# Nanobody substitutions against an archaeal DUF424 domain-containing protein

The nanobody covered a surface of an archaeal DUF424 domain-containing protein made up of several strands, their adjoining loops and a short stretch of helix. All structures and binding effects described here were computed rather than measured.

Target sequence: MICARIISSDAGSILAACDKELLGKTFSEGDISLTVDENFYGNEEVDAETFKEMLKSSGIANLVGENCVSIAIELGLVTEKTVLKIEGIPHAQILNL

Starting nanobody sequence: QVQLVESGGGLVQAGGSLRLSCAASGFSISLYMVGWYRQAPGKEREFVAAINSVGTITYYADSVKGRFTISRDNAKNTVYLQMNSLKPEDTAVYYCAVGRAGSDDPYDEYDYWGQGTQVTVSS

Folding the sequences together gives this model.
């Protein structure tokens, strides 16, 4: 399942989404630390269809997890080149859809 | 006019703490990675810490891990470096820098740099 929410910011709305099982976890590899902060990602579950619609309508997105990132890649919104992996967990950022 | 202004530096005893701020004006940092670098006299500028655009990924040099914490407050257009357990070897001018949009590589080219703030740690 995917947790997703829209965050208001001075740069516009940000879609924050993560795979639900990753919420609250921290992953570290070398000098990199990834925190899947519930305050940022929230805990509101969405189905994959709803998540795809949110991705298509968002200019800025921050995604963590295989499900979130693979859907964004399938839609052509993220390339594998821009995916950062920490302990095998993919993280991707979308800017300017 | 685009500016980065560091503040919070000063003189502190070894074992003490300081909190550095990097305030941006003329642009929003909400879409950018921000890094902290430092340069001691006679040494090359070295990486200290970086934080991605939304604060979910942080990077630390080995020499500061566990002692320094980078954070950001995009609503205030500011990045912070909390420095605890300071050592004399942390003495340097500390610079903040803003990366290019969409970059998540802390060693990539940074587009804007601040003027620096002096941190001096006495023994």
């Amino acid at each position: 399942m995917i947790c997703a929410r829209i965050i208001s910011s001075d740069a516009g709305s940000i879609l924050a989404a993560c795979d639900k099982e990753l919420l609250g976890k921290t992953f570290s590899e070398g000098d990199i630390s990834l925190t899947v902060d519930e305050n940022f990602y929230g805990n509101e579950e969405v189905d994959a269809e709803t998540f795809k619609e949110m991705l298509k309508s968002s200019g800025i997105a921050n995604l963590v997890g295989e499900n979130c990132v693979s859907i964004a890649i399938e839609l052509g919104l993220v390339t594998e080149k821009t995916v950062l992996k920490i302990e095998g967990i993919p993280h991707a950022q979308i800017l300017n859809l | 006019q685009v500016q980065l202004v560091e503040s919070g530096g000063g003189l502190v005893q070894a074992g003490g703490s300081l909190r550095l701020s990097c305030a941006a004006s003329g642009f929003s940092i909400s879409l950018y990675m921000v890094g902290w670098y430092r340069q001691a006299p006679g040494k090359e500028r070295e990486f200290v810490a970086a934080i991605n655009s939304v604060g979910t990924i942080t990077y630390y040099a080995d020499s500061v891990k566990g002692r320094f914490t980078i954070s950001r407050d995009n609503a205030k257009n500011t990045v912070y470096l909390q420095m605890n357990s300071l050592k004399p070897e942390d003495t340097a001018v500390y610079y903040c820098a803003v990366g290019r949009a969409g970059s998540d590589d802390p060693y990539d080219e940074y587009d804007y740099w601040g003027q620096g703030t002096q941190v001096t740690v006495s023994s």

Residues are numbered sequentially along each chain, without an antibody numbering scheme. At the start, binder CDR2 paired its backbone with target S33 and T35, CDR1 reached target D10 and A11, and CDR3 hydrogen-bonded to target D31. Each trial was compared with the parent sequence, meaning the best design up to that point.

## Trial 1: T56->M

With T56->M, predicted binding weakened. In CDR2, T56 had made a backbone hydrogen bond with target T35 and rested against target F40 and Y41. The variant could not be placed reliably, but a long side chain without a hydroxyl may have suited this partly polar site poorly.

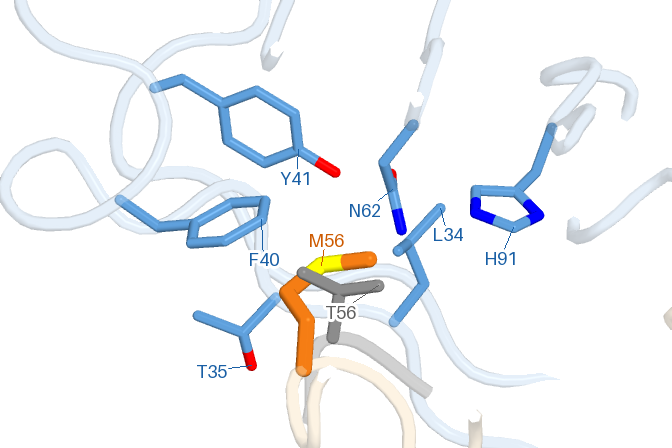
T56->M near target T35, F40 and Y41, with the old side chain gray, the new one orange and target residues blue. Only one of the repeated predictions is pictured each time, with dashes for its possible hydrogen bonds; some don't hold up in repeat predictions, and the text doesn't count them.

## Trial 2: T58->Q

Applied to the parent sequence, T58->Q disfavored binding in the model. CDR2 residue T58 had paired backbones with target S33. The new complex was uncertain, though glutamine's lower preference for strands could have loosened that pairing.

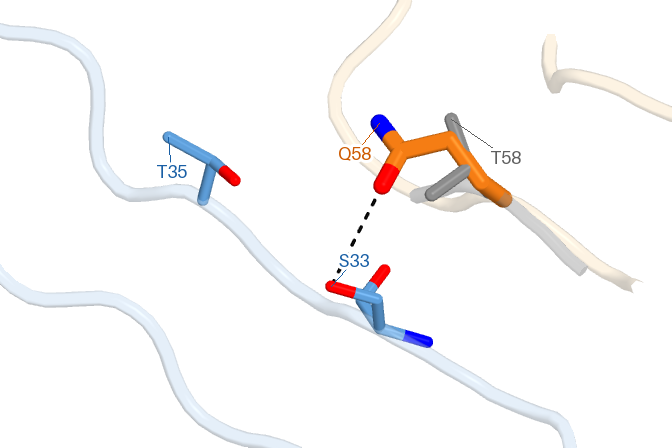
T58->Q beside target S33 and T35.

## Trial 3: T56->I

Predicted binding with T56->I worsened, and no dependable pose emerged. Isoleucine kept threonine's branching but, like methionine, had no polar group, suggesting that extra hydrophobic bulk was unhelpful beside target F40 and Y41.

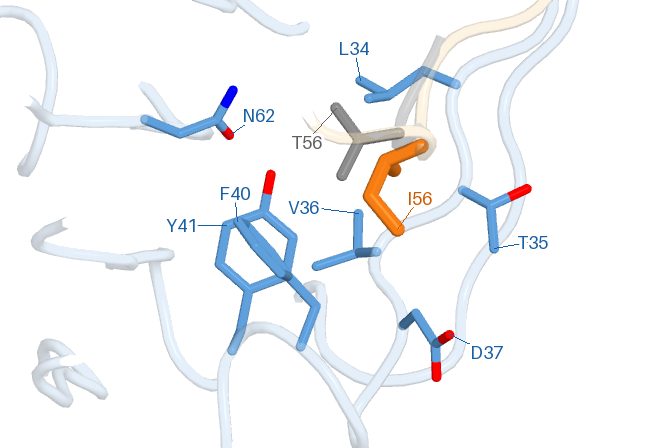
T56->I laid onto the parent's pose, near target T35, F40 and Y41.

## Trial 4: D104->I

The binder was changed by D104->I, and the computed result was impaired binding. This CDR3 aspartate had no lasting target contact and the variant's placement was unresolved, so the contacts offered no explanation.

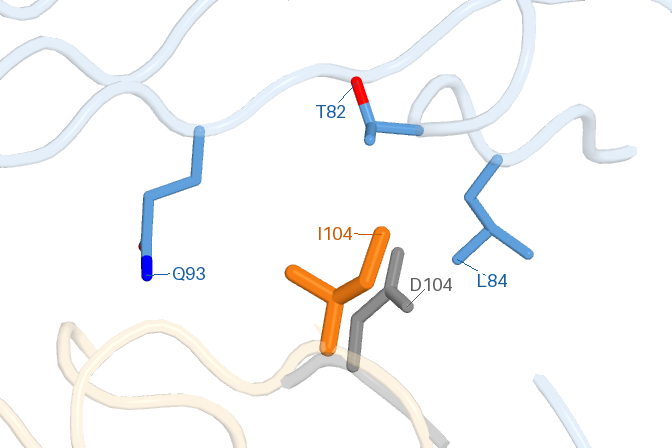
D104->I near target T82, L84 and Q93.

## Trial 5: G102->M

With G102->M, modelled binding weakened. In CDR3, G102 had only grazed target Q93 and L95. The variant's pose was doubtful, but a side chain might have crowded the target or restricted the loop.

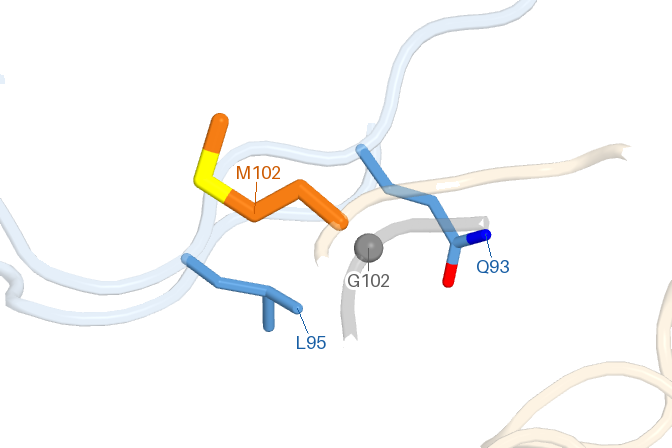
G102->M beside target Q93 and L95.

## Trial 6: S53->W

Applied to the parent sequence, S53->W was predicted to disfavor binding. The CDR2 serine had hydrogen-bonded to target Q93. Without a trustworthy pose, it was unclear how the much larger indole sat in this background.

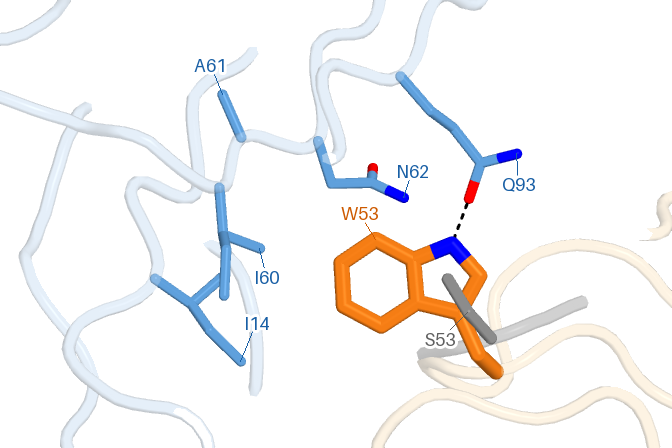
S53->W among target I14, I60, N62 and Q93.

## Trial 7: S28->E

Computed binding with S28->E worsened. In CDR1, S28 had hydrogen-bonded to target D10. Glutamate would bring like charges together, a plausible penalty, although the variant's position was uncertain.

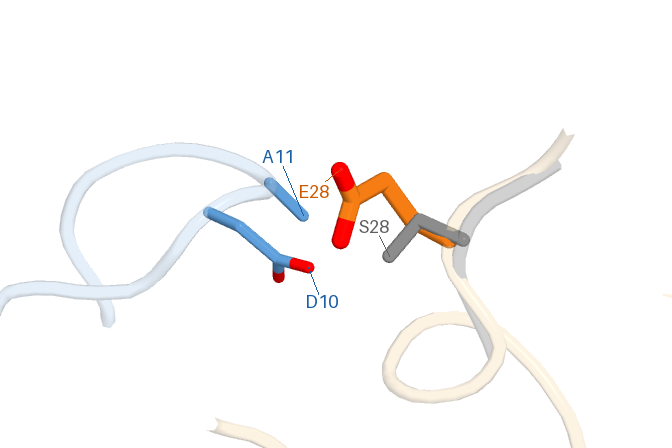
S28->E laid onto the parent's pose, near target D10 and A11.

## Trial 8: S30->D/T56->N/G102->S

The binder was changed by S30->D/T56->N/G102->S, and predicted binding suffered. CDR1 residue S30 had also hydrogen-bonded to target D10, so aspartate risked repulsion. With no reliable complex, that could not be separated from the changes at 56 and 102.

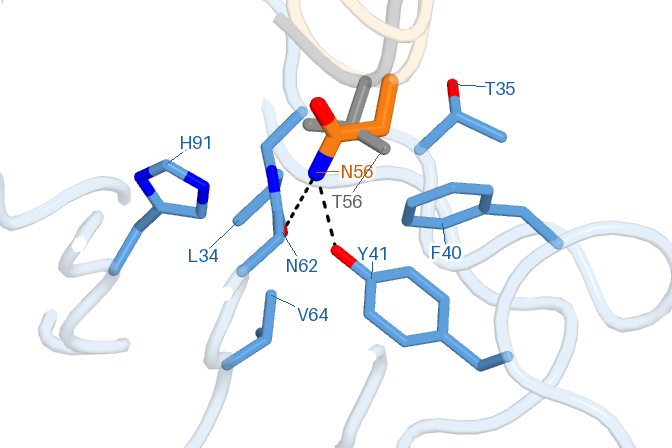
T56->N near target T35, Y41, N62 and H91.

## Trial 9: V54->T/D104->S

With V54->T/D104->S, predicted binding weakened. CDR2 residue V54 had leaned on target F40, while D104 had no regular partner. A hydroxyl may have spoiled the nonpolar contact, but the pose was unsettled and neither substitution was tested alone.

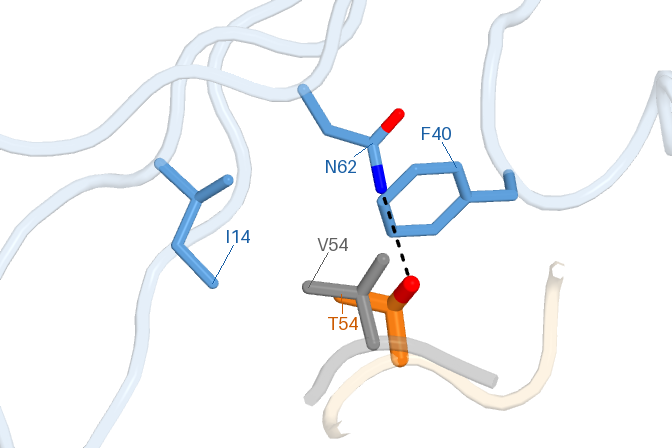
V54->T near target I14, F40 and N62.

## Trial 10: S30->P/T56->S/T58->A

Applied to the parent sequence, S30->P/T56->S/T58->A disfavored modelled binding and left the pose in doubt. Proline removed a hydroxyl that had bonded to target D10. Losing both branched threonines may also have destabilized the pairing with target S33 and T35.

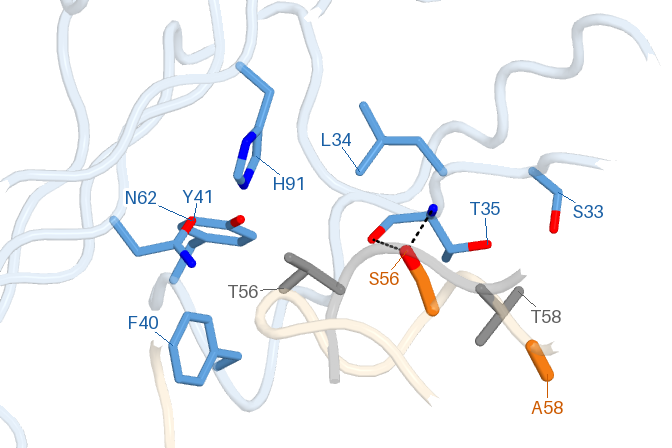
T56->S/T58->A near target S33, T35, F40 and Y41.

## Trial 11: T56->D

Predicted binding with T56->D improved greatly. Aspartate kept the backbone bond to target T35, packed against target L34 and formed hydrogen bonds with target Y41, N62 and H91, where threonine had only packed on F40 and Y41.

A short carboxylate apparently suited this cluster of hydrogen-bond donors, which methionine and isoleucine could not satisfy. Asparagine and serine had been tried only alongside other substitutions, so a need for the charge itself remained unproven. This variant became the parent sequence.

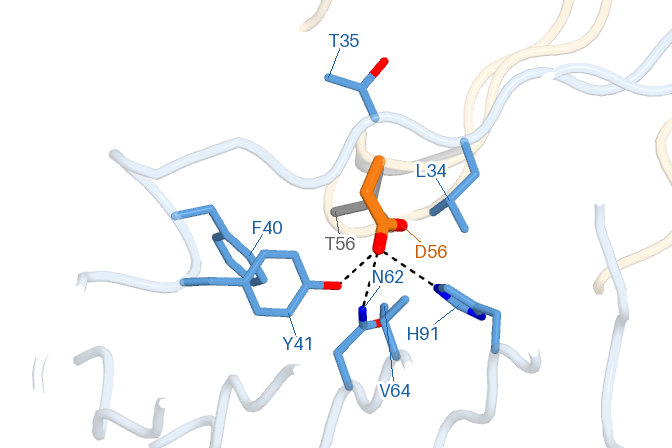
T56->D among target L34, T35, Y41, N62 and H91.

## Trial 12: S53->W/V54->L

The binder was changed by S53->W/V54->L, and the predicted impairment was large. S53 had bonded to target Q93, and V54 had lain against target F40 and N62. The variant had no convincing pose, so the cause was unclear, and the parent was retained.

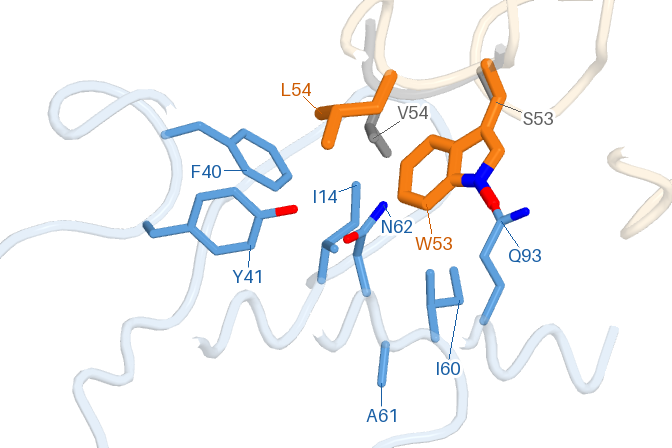
S53->W/V54->L near target F40, I60, N62 and Q93.

## Trial 13: S28->R/S53->L/Y107->D

With S28->R/S53->L/Y107->D, computed binding weakened. R28 replaced a hydrogen bond to target D10 with a salt bridge, while L53 touched target Q93 without serine's hydrogen bond. In CDR3, D107 lost tyrosine's bond to target D31 and may have been repelled by it. Those losses could have outweighed the salt bridge, and the parent stayed unchanged.

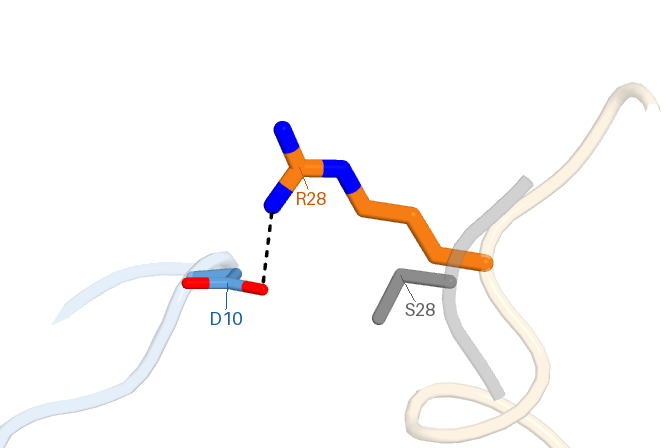
S28->R beside target D10.

## Trial 14: V54->L/D104->Y

Applied to the parent sequence, V54->L/D104->Y favored predicted binding. Leucine kept valine's contacts with target F40 and N62. Where D104 had no steady partner, Y104 packed against target L84, H91 and Q93, hydrogen-bonding to H91 and to the backbones of H91 and A92.

Binder D56 also gained contact with target F40 and G102 made a backbone hydrogen bond to target Q93, while I57 lost contact with target L84. Tyrosine's combination of ring and hydroxyl, absent from isoleucine and serine, plausibly helped, though its share was not isolated. Both substitutions were carried forward.

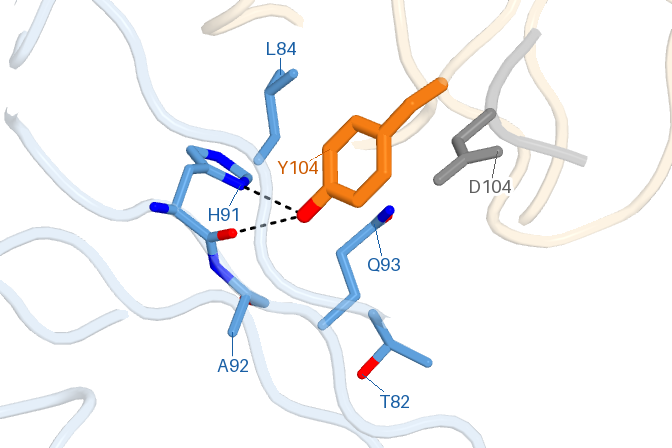
D104->Y near target L84, H91, A92 and Q93.

## Trial 15: S53->W/I57->L/G99->R

Modelled binding with S53->W/I57->L/G99->R improved. W53 hydrogen-bonded to target Q93, as serine had, and also spread across target I14, I60, A61, N62 and L95. In CDR2, L57 kept isoleucine's contacts with target L34 and H91 and regained L84. CDR3 position 99 had no persistent contact before or after.

Binder A101 now touched target L95, while hydrogen bonds were lost from binder S30 to target D10 and from Y104 to the target A92 backbone. Tryptophan had featured in two poorer variants, so its fit probably depended on the surrounding residues. All three substitutions entered the parent sequence.

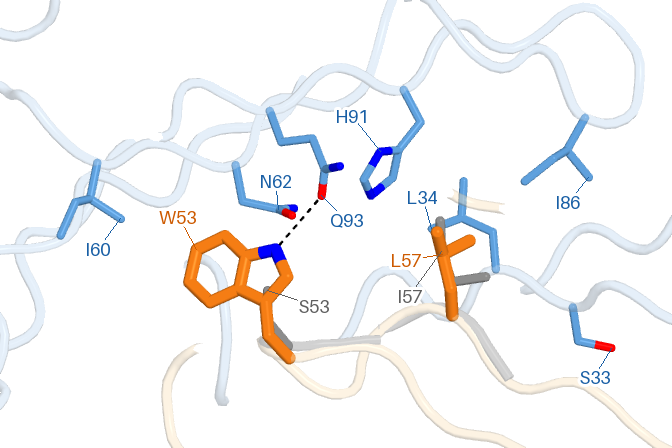
S53->W/I57->L near target L34, I60, N62, H91 and Q93.

## Trial 16: R100->Q/G102->T/Y107->N

The binder was changed by R100->Q/G102->T/Y107->N, all in CDR3, and predicted binding declined. Neither residue at 100 engaged the target consistently. T102 lost glycine's backbone bond to target Q93 and merely brushed L95, N107 lost the bond to target D31, and A101 left target L95. The loop appeared to have loosened its hold, and the parent was kept.

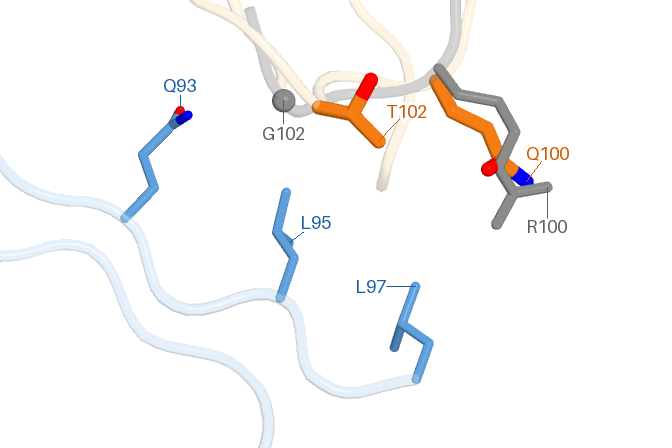
R100->Q/G102->T near target Q93, L95 and L97.

## Trial 17: W53->F/Y104->S

With W53->F/Y104->S, predicted binding weakened sharply. F53 still touched target I14, I60, N62 and Q93 but lost A61 and L95, and it lacked the indole NH to bond with Q93. S104 bonded to target Q93 but gave up tyrosine's packing and its hydrogen bonds with H91. Binder S30 regained its bond to target D10, apparently too little to offset the smaller side chains.

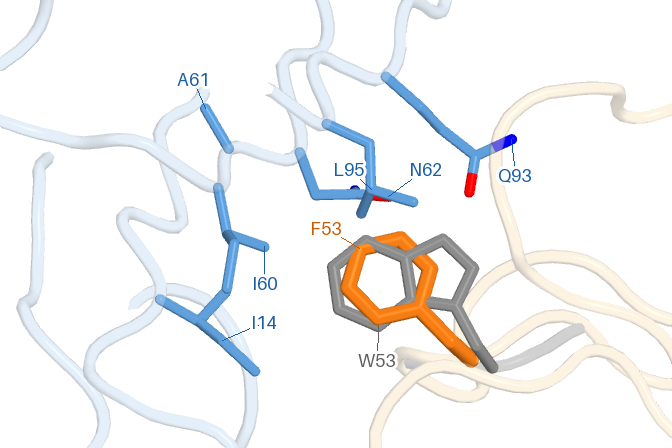
W53->F among target I14, I60, A61, N62, Q93 and L95.

## The resulting design

The best design came from trial 15 and carried S53->W/V54->L/T56->D/I57->L/G99->R/D104->Y. It was predicted to bind far better than the starting nanobody, with a confidently modelled interface.

Final nanobody sequence: QVQLVESGGGLVQAGGSLRLSCAASGFSISLYMVGWYRQAPGKEREFVAAINWLGDLTYYADSVKGRFTISRDNAKNTVYLQMNSLKPEDTAVYYCAVRRAGSYDPYDEYDYWGQGTQVTVSS

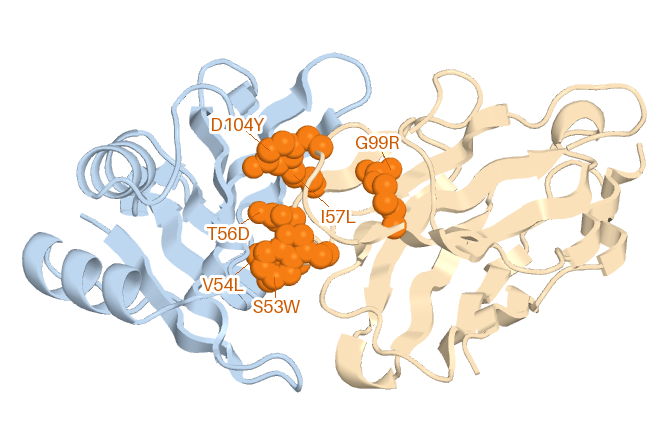
The final complex, with the target pale blue, the binder pale orange and side chains that differ from the start as orange spheres.

## What the predictions favored

The clearest preference was for aspartate at binder position 56, facing target Y41, N62 and H91. Around it, CDR2 paired backbones with target S33 and T35, and leucines at 54 and 57 covered target F40, L34 and L84. The best design also used large aromatics able to hydrogen-bond: Y104 against target H91, and W53 across the patch around target I60 and Q93. Tryptophan appeared in an improved design only with Y104, L57 and R99 present.

The predictions also favored keeping threonine at binder position 58, glycine at 102 and tyrosine at 107, although 107 was never changed alone. They argued against hydrophobic residues at 56, acidic residues facing target D10 or D31, and shrinking the aromatics at 53 and 104 together.